# A minibinder against an Oleiphilus transcriptional regulator

The target is a transcriptional regulator from an unclassified Oleiphilus, possibly just one domain of it: MSIEIPVYMMRRPETCRTLGKGRTAFYNDISKGLMTPGVAITSRTVAWPSDEVFAVMKARIAGKSEAELKELVQNLLERRELGEA

The starting binder has 92 residues: DPDDEEDVRKFKIYLEQYKLMNYLKEKYPYAYNLLIRQAENGVPAVIIYQVFSIIAELDPQVAEYFKGMREEDVGEFMRDYVEELRREKAKQ

Folding the sequences together gives this model.
Amino acid sequence: MSIEIPVYMMRRPETCRTLGKGRTAFYNDISKGLMTPGVAITSRTVAWPSDEVFAVMKARIAGKSEAELKELVQNLLERRELGEA
Amino acid sequence: DPDDEEDVRKFKIYLEQYKLMNYLKEKYPYAYNLLIRQAENGVPAVIIYQVFSIIAELDPQVAEYFKGMREEDVGEFMRDYVEELRREKAKQ
Repeated sequence: MSIEIPVYMMRRPETCRTLGKGRTAFYNDISKGLMTPGVAITSRTVAWPSDEVFAVMKARIAGKSEAELKELVQNLLERRELGEA
Repeated sequence: DPDDEEDVRKFKIYLEQYKLMNYLKEKYPYAYNLLIRQAENGVPAVIIYQVFSIIAELDPQVAEYFKGMREEDVGEFMRDYVEELRREKAKQ
């Protein structure tokens, strides 16, 4: 996937609104592996890379199954490790 | 009259957006409901526009309805659209 827009860090309220999910549903998705966990940007704050939020949103719009979403999330987590190297 | 022509152009844009929303409600109900929730929760127009753009990549008919629409027009339309839904529900 080519990046056309710079990635920015989304705080939890914006992430939830973007995905159309309440706080509880959002954290349940994380616990089920249907969403990536937040990245610590300070010792007290977490945020989500916007490209990951949009990737999950796009997959849900396209009707991907839970299994496909879990695979996407695993790929996103692997890209986090590679992209930071 | 240039002002009347601008009003007619804007009305035609809104008509195309209503056609698009009716199409989405039937064929892409997840995306339709996502757009409603995003607009209700004050999501920026750039993100709402991205939802339409994603669907347009999947469906050429959506791409045709969406052709030439700008980010701020989409945001304004979605705010008006959800407000009208709210008003219709309140009449129940």

The site is mostly helical. On the target, L19, F54, M57, I61 and A62 offer nonpolar surface, bordered by R17, T18, G20, K58 and R60, with I5 on a nearby loop. The binder meets it mainly with helices 2 and 3 and the loop between them.

Nothing here has been assayed: all structures and effects on binding are computed predictions. Each step makes one or two replacements in the parent sequence, meaning the best design so far, and is judged against it.

## Helix 2 and the backbone of target T18

The first step is Q38K. Binder Q38, on helix 2, hydrogen bonds to the backbone of target T18. Set against the parent sequence, the variant loses by a wide margin in predicted binding. It has no reliable docked pose, so there are no new contacts to read. Glutamine has a neutral amide that can donate or accept a hydrogen bond. Lysine is longer and can only donate, and it brings a positive charge toward target R17, so it may be a poor substitute in both geometry and charge.

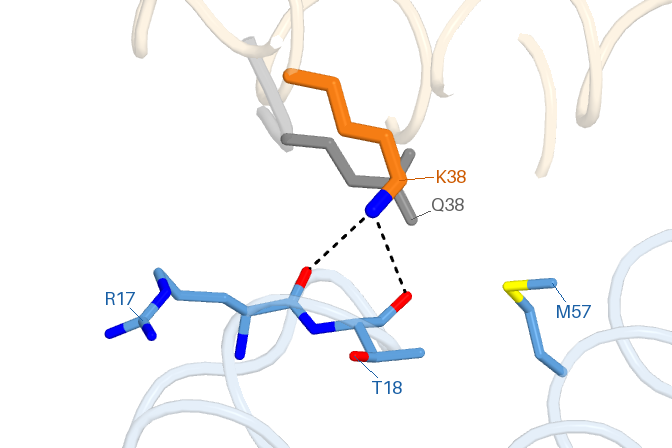
Binder Q38K near target R17, T18 and M57, with the old side chain in gray, the new one in orange and target residues in blue. Here and below, any dashes link polar atoms that lie close in one sampled model; the text goes by what most predictions agree on, which may be fewer bonds.

The next step pairs Q38M with Q50L. Besides the glutamine bonded to T18, this changes binder Q50 on helix 3, which only grazes target I5 and F54. The variant is predicted to bind much more weakly than the parent sequence. Again the model cannot place it with confidence. Methionine is roughly the size of glutamine but lacks the amide, so losing the backbone bond would account for both results at position 38, although Q50L may contribute here.

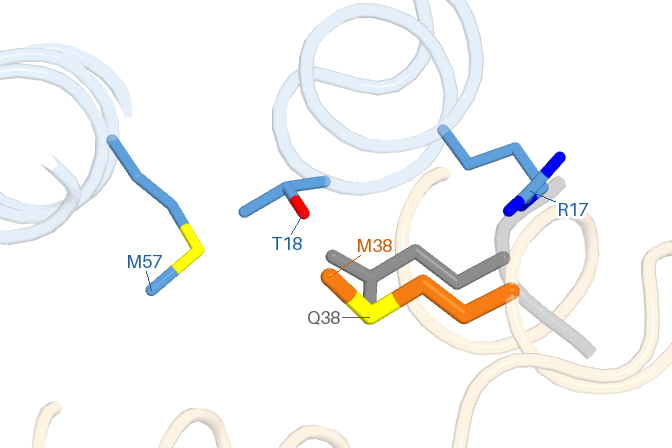
Binder Q38M with target R17, T18 and M57.

## The surface around target M57 and I61

L34Q changes a helix 2 leucine that rests against target L19, M57 and I61. In this binder, the replacement sharply reduces predicted binding. No dependable complex emerges. The leucine's partners are all hydrophobic, and an amide placed among them would probably give up its bonds to water with little in return.

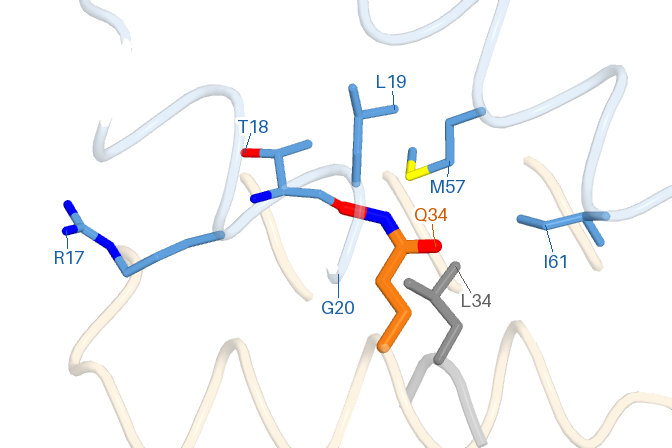
Binder L34Q with target R17, T18, L19, G20, M57 and I61.

V51A and E57G come together on helix 3. Binder V51 lies against target M57 and I61, while binder E57 forms a salt bridge with target K58. The predicted advantage goes heavily to the parent sequence. The variant's docking is uncertain, and either replacement could be responsible. Alanine fills less space than valine, and glycine both removes the charge pair and tends to destabilize a helix.

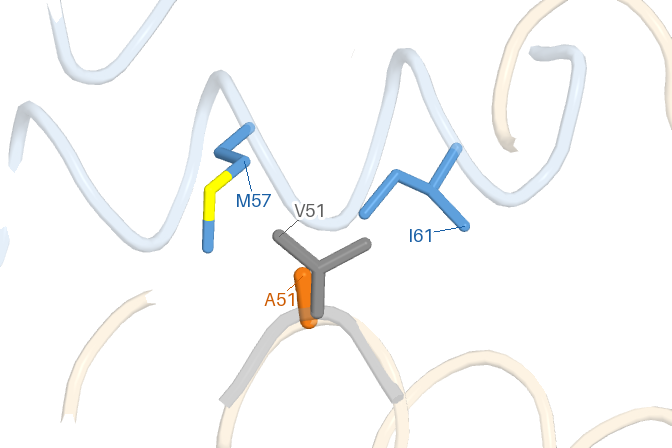
Binder V51A with target M57 and I61.

Y30D is tried with V43I. Binder Y30, on helix 2, leans on target R60 and I61, and V43, in the loop after that helix, touches target R17. This variant is expected to bind far less well than the parent sequence. It settles into no convincing pose. Aspartate is much too short to cover what the tyrosine ring covers, and the larger isoleucine might crowd R17, but the two effects cannot be separated.

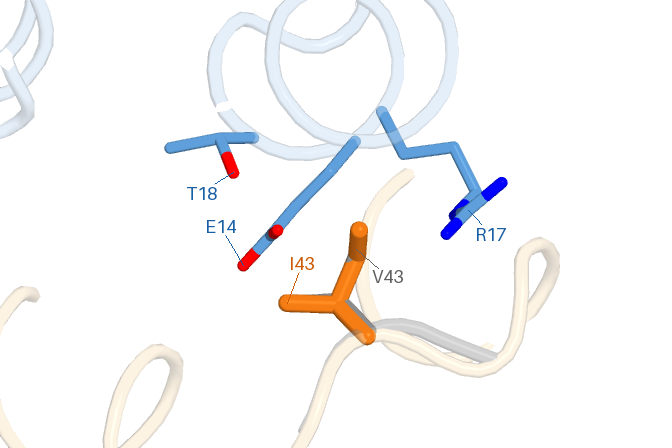
Binder V43I with target E14, R17 and T18, the variant being superposed on the earlier design's pose.

Y30E then changes only the tyrosine that lies on target R60 and I61. In the model, it severely weakens binding. No trustworthy pose remains. A glutamate near an arginine looks attractive on paper, but proximity does not guarantee a salt bridge. The likely need here is a broad surface against I61 and R60, which neither acidic residue supplies.

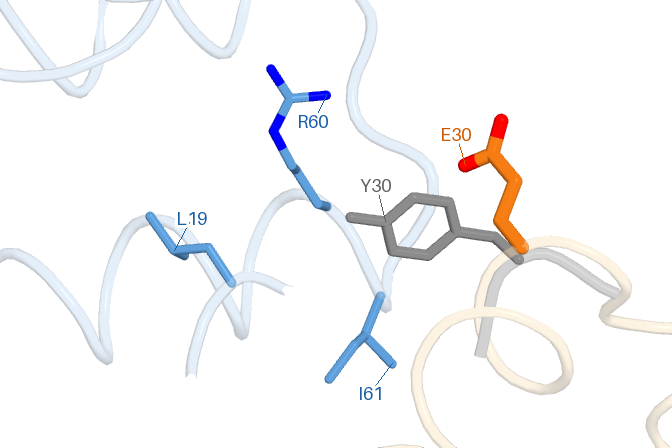
Binder Y30E with target L19, R60 and I61.

L34N returns to the leucine seated among target L19, M57 and I61. The computed comparison strongly favors the parent sequence. As with glutamine, the binder cannot be docked with any certainty. Asparagine branches at the same point as leucine and has a similar outline, which suggests that this position depends on nonpolar character and that shape alone is not enough.

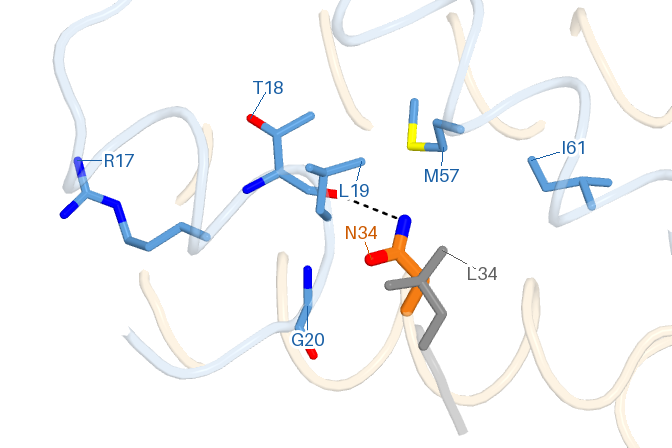
Binder L34N with target R17, T18, L19, G20, M57 and I61.

The following step combines V51T with V82A. Binder V51 contacts target M57 and I61, whereas V82, on helix 5, has no lasting contact with the target. The variant is predicted to bind more strongly, and it becomes the parent sequence with both replacements. T51 keeps M57 but lets go of I61, and A82 still has no steady partner. Elsewhere, binder A31 picks up target I61, I47 reaches T18 and Q50 settles onto I5, while I54 loses I61.

Threonine keeps valine's branched shape and exchanges a methyl for a hydroxyl. That may let helix 3 seat a little differently without giving up as much bulk as alanine does. An indirect effect of V82A on the fold is also possible.

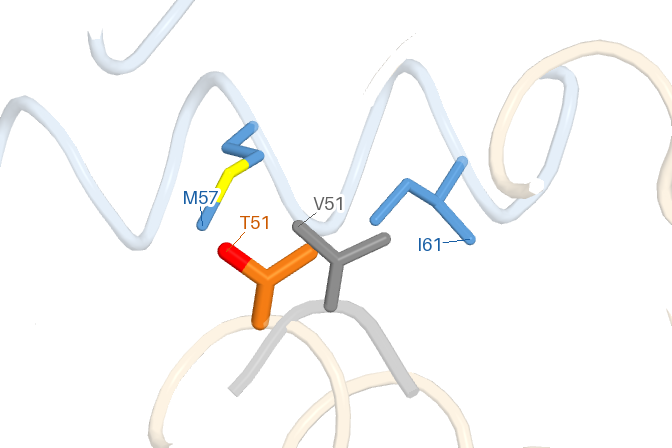
Binder V51T with target M57 and I61.

Y30I puts a branched aliphatic side chain in place of the ring on target R60 and I61. In this binder, it greatly lowers predicted binding. The complex can still be modelled, but I30 only brushes those residues. Hydrophobicity alone thus seems insufficient: like the acidic replacements, isoleucine lacks the tyrosine's reach and flat face.

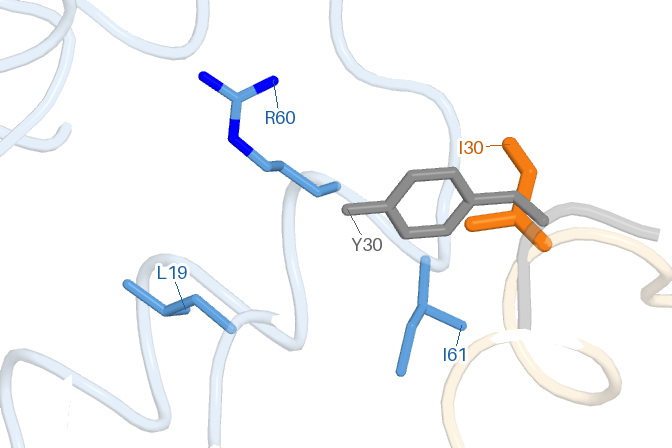
Binder Y30I with target L19, R60 and I61.

## Helix 1 and the loop before helix 2

F11A removes a ring from binder helix 1 that makes no consistent contact with the target. Against the parent sequence, the variant comes off worse in predicted binding. A11 makes no steady contact either, so the interface does not explain the loss. The phenylalanine may help support the binder's own fold.

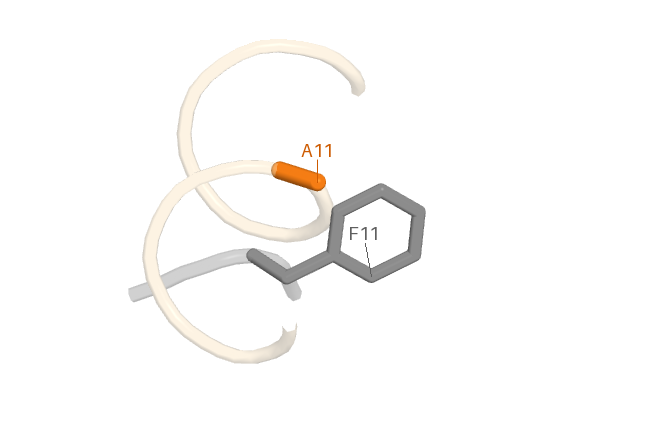
Binder F11A, with no target residue close enough to be drawn.

Y28N lies in the loop leading into helix 2, where the tyrosine only skims target I61. The variant is expected to bind better and takes over as the parent sequence, now carrying Y28N, V51T and V82A. N28 hydrogen bonds to the backbone of target I61, while binder A31 loses its packing against that residue. The likely gain comes from trading a bulky, little-used ring for a short amide that can reach the main chain. Since the replacement is made alone, the improvement can be assigned to it.

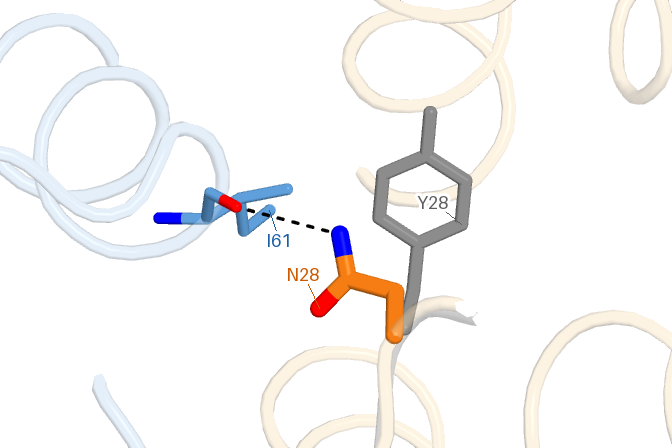
Binder Y28N with target I61.

## Helix 3 and the region around helix 5

T51V restores the original valine and is accompanied by E71I. Binder T51 rests on target M57, and E71, on helix 5, has no stable target contact. Together the replacements reduce predicted binding. V51 still touches M57, and I71 finds target I3. Binder I54 regains target I61 but leaves F54, I47 loses T18, and I55 loses I61.

Some of these shifts reverse those seen when threonine came in, which supports the idea that position 51 influences how helix 3 sits. Both steps include a second replacement, however, so the case stays open. The added contact with I3 is not enough to make this variant competitive.

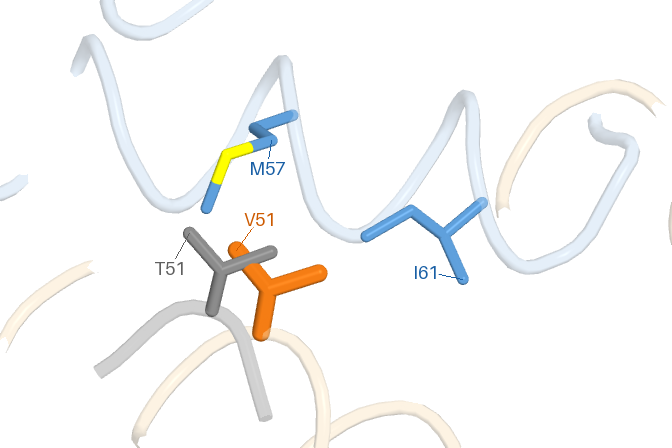
Binder T51V with target M57 and I61.

R70K changes a binder loop residue with no regular partner on the target. In predicted binding, variant and parent sequence roughly tie, and the replacement is not kept. K70 also stays clear of the interface. Keeping a long, positive side chain at such a position probably changes little.

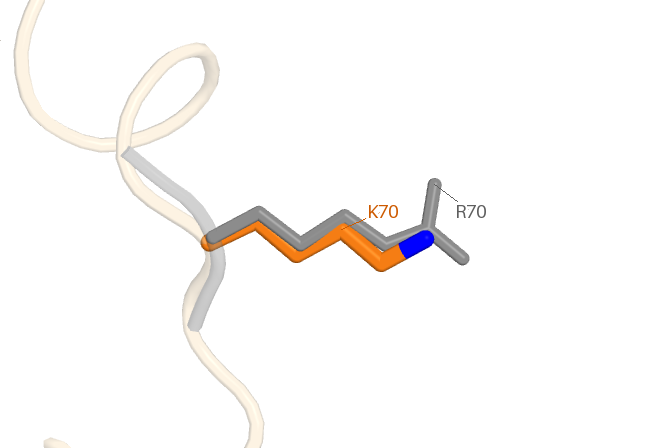
Binder R70K, with no target residue near enough to appear.

## The edges of the site, near target I61, I5 and R17

Y30F and A31E alter neighbors on helix 2. Binder Y30 covers target R60 and I61, and A31 makes only glancing contact with I61. The variant is predicted to show far weaker binding than the parent sequence. Its position on the target is no longer well defined. Phenylalanine keeps the ring, so one suspect is the larger, charged glutamate introduced beside hydrophobic I61. The tyrosine hydroxyl could also matter, and this pair cannot tell us whether phenylalanine alone would be tolerated.

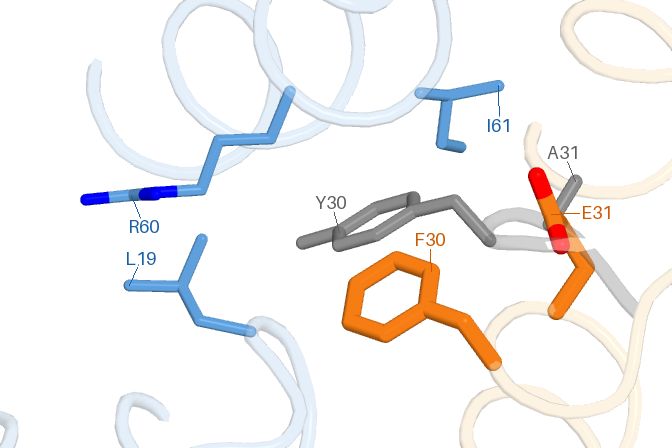
Binder Y30F and A31E with target L19, R60 and I61.

V46L is paired with M69L. Binder V46, on helix 3, touches target I5, while M69 sits in a loop without sustained target contact. These replacements leave predicted binding about where it was, and the parent sequence stands. L46 also lies against I5, and L69 gains no steady partner. This edge of the site seems to have room for a slightly larger aliphatic residue, with no evident benefit.

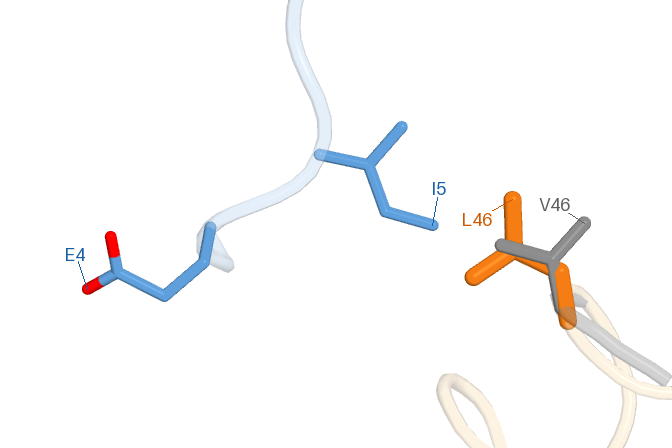
Binder V46L with target E4 and I5.

R37N comes with V43D. Binder R37, on helix 2, hydrogen bonds to the backbone of target G20, and V43 rests against target R17. The prediction gives the parent sequence a large advantage. No credible pose is found for the variant. Asparagine may be too short to reach G20, and aspartate replaces nonpolar packing with a charge that may not meet the tip of R17. Both variants at position 43 include another replacement, so that position's own tolerance is unknown.

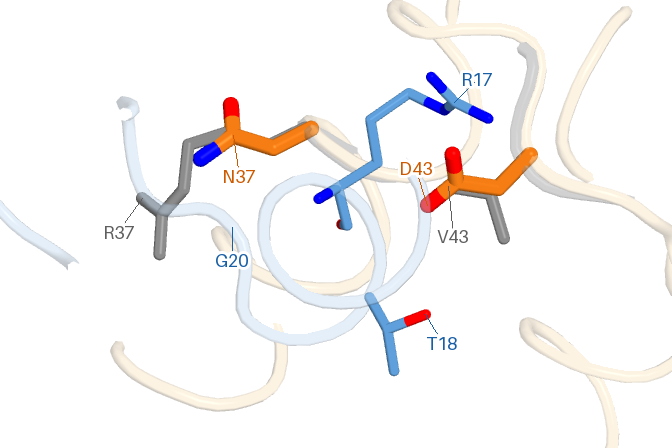
Binder V43D and R37N with target R17, T18 and G20, the variant being superposed on the earlier design's pose.

## What the target asks of a binder

The best design carries Y28N, V51T and V82A. It is predicted to bind far better than the start, with a confidently modelled interface.

Its sequence is: DPDDEEDVRKFKIYLEQYKLMNYLKEKNPYAYNLLIRQAENGVPAVIIYQTFSIIAELDPQVAEYFKGMREEDVGEFMRDYAEELRREKAKQ

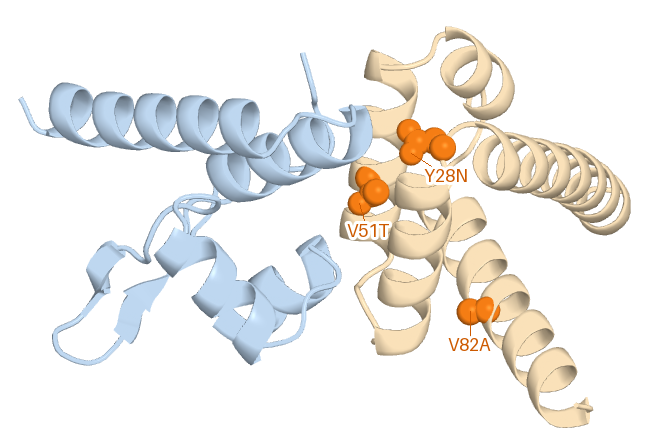
The whole final complex, with the target in pale blue, the binder in pale orange and side chains that differ from the start as orange spheres.

The predictions favor nonpolar cover over target L19, M57 and I61, ringed by hydrogen bonds to the target's backbone. Binder position 34 wants a hydrophobic side chain such as leucine, and position 30 does best with tyrosine across target R60 and I61. Around them, binder Q38 bonds to the main chain of T18, R37 to that of G20, and N28 to that of I61. The amides at 28 and 38 have the support of single replacements, while the evidence for R37 comes from a pair.

On helix 3, the favored design has the small, branched T51 against target M57. Binder I47, I54, I55 and L58 extend the packing over target T18, F54, K58, I61 and A62, and E57 pairs with target K58. At the margins, binder V46 and Q50 meet target I5, and N41 and V43 meet R17. Several of these positions were never varied, so their roles rest on the modelled structure.

The predictions argue against polar amides at 34, acidic or short branched residues at 30, lysine at 38, and stripping the ring from F11 even though it lies outside the interface. Paired replacements add more tentative warnings against a charge at 31, methionine at 38, and shortening R37, residue 51 or E57. Acidic residues placed near the target's arginines bring no predicted gain in any variant where they displace existing packing.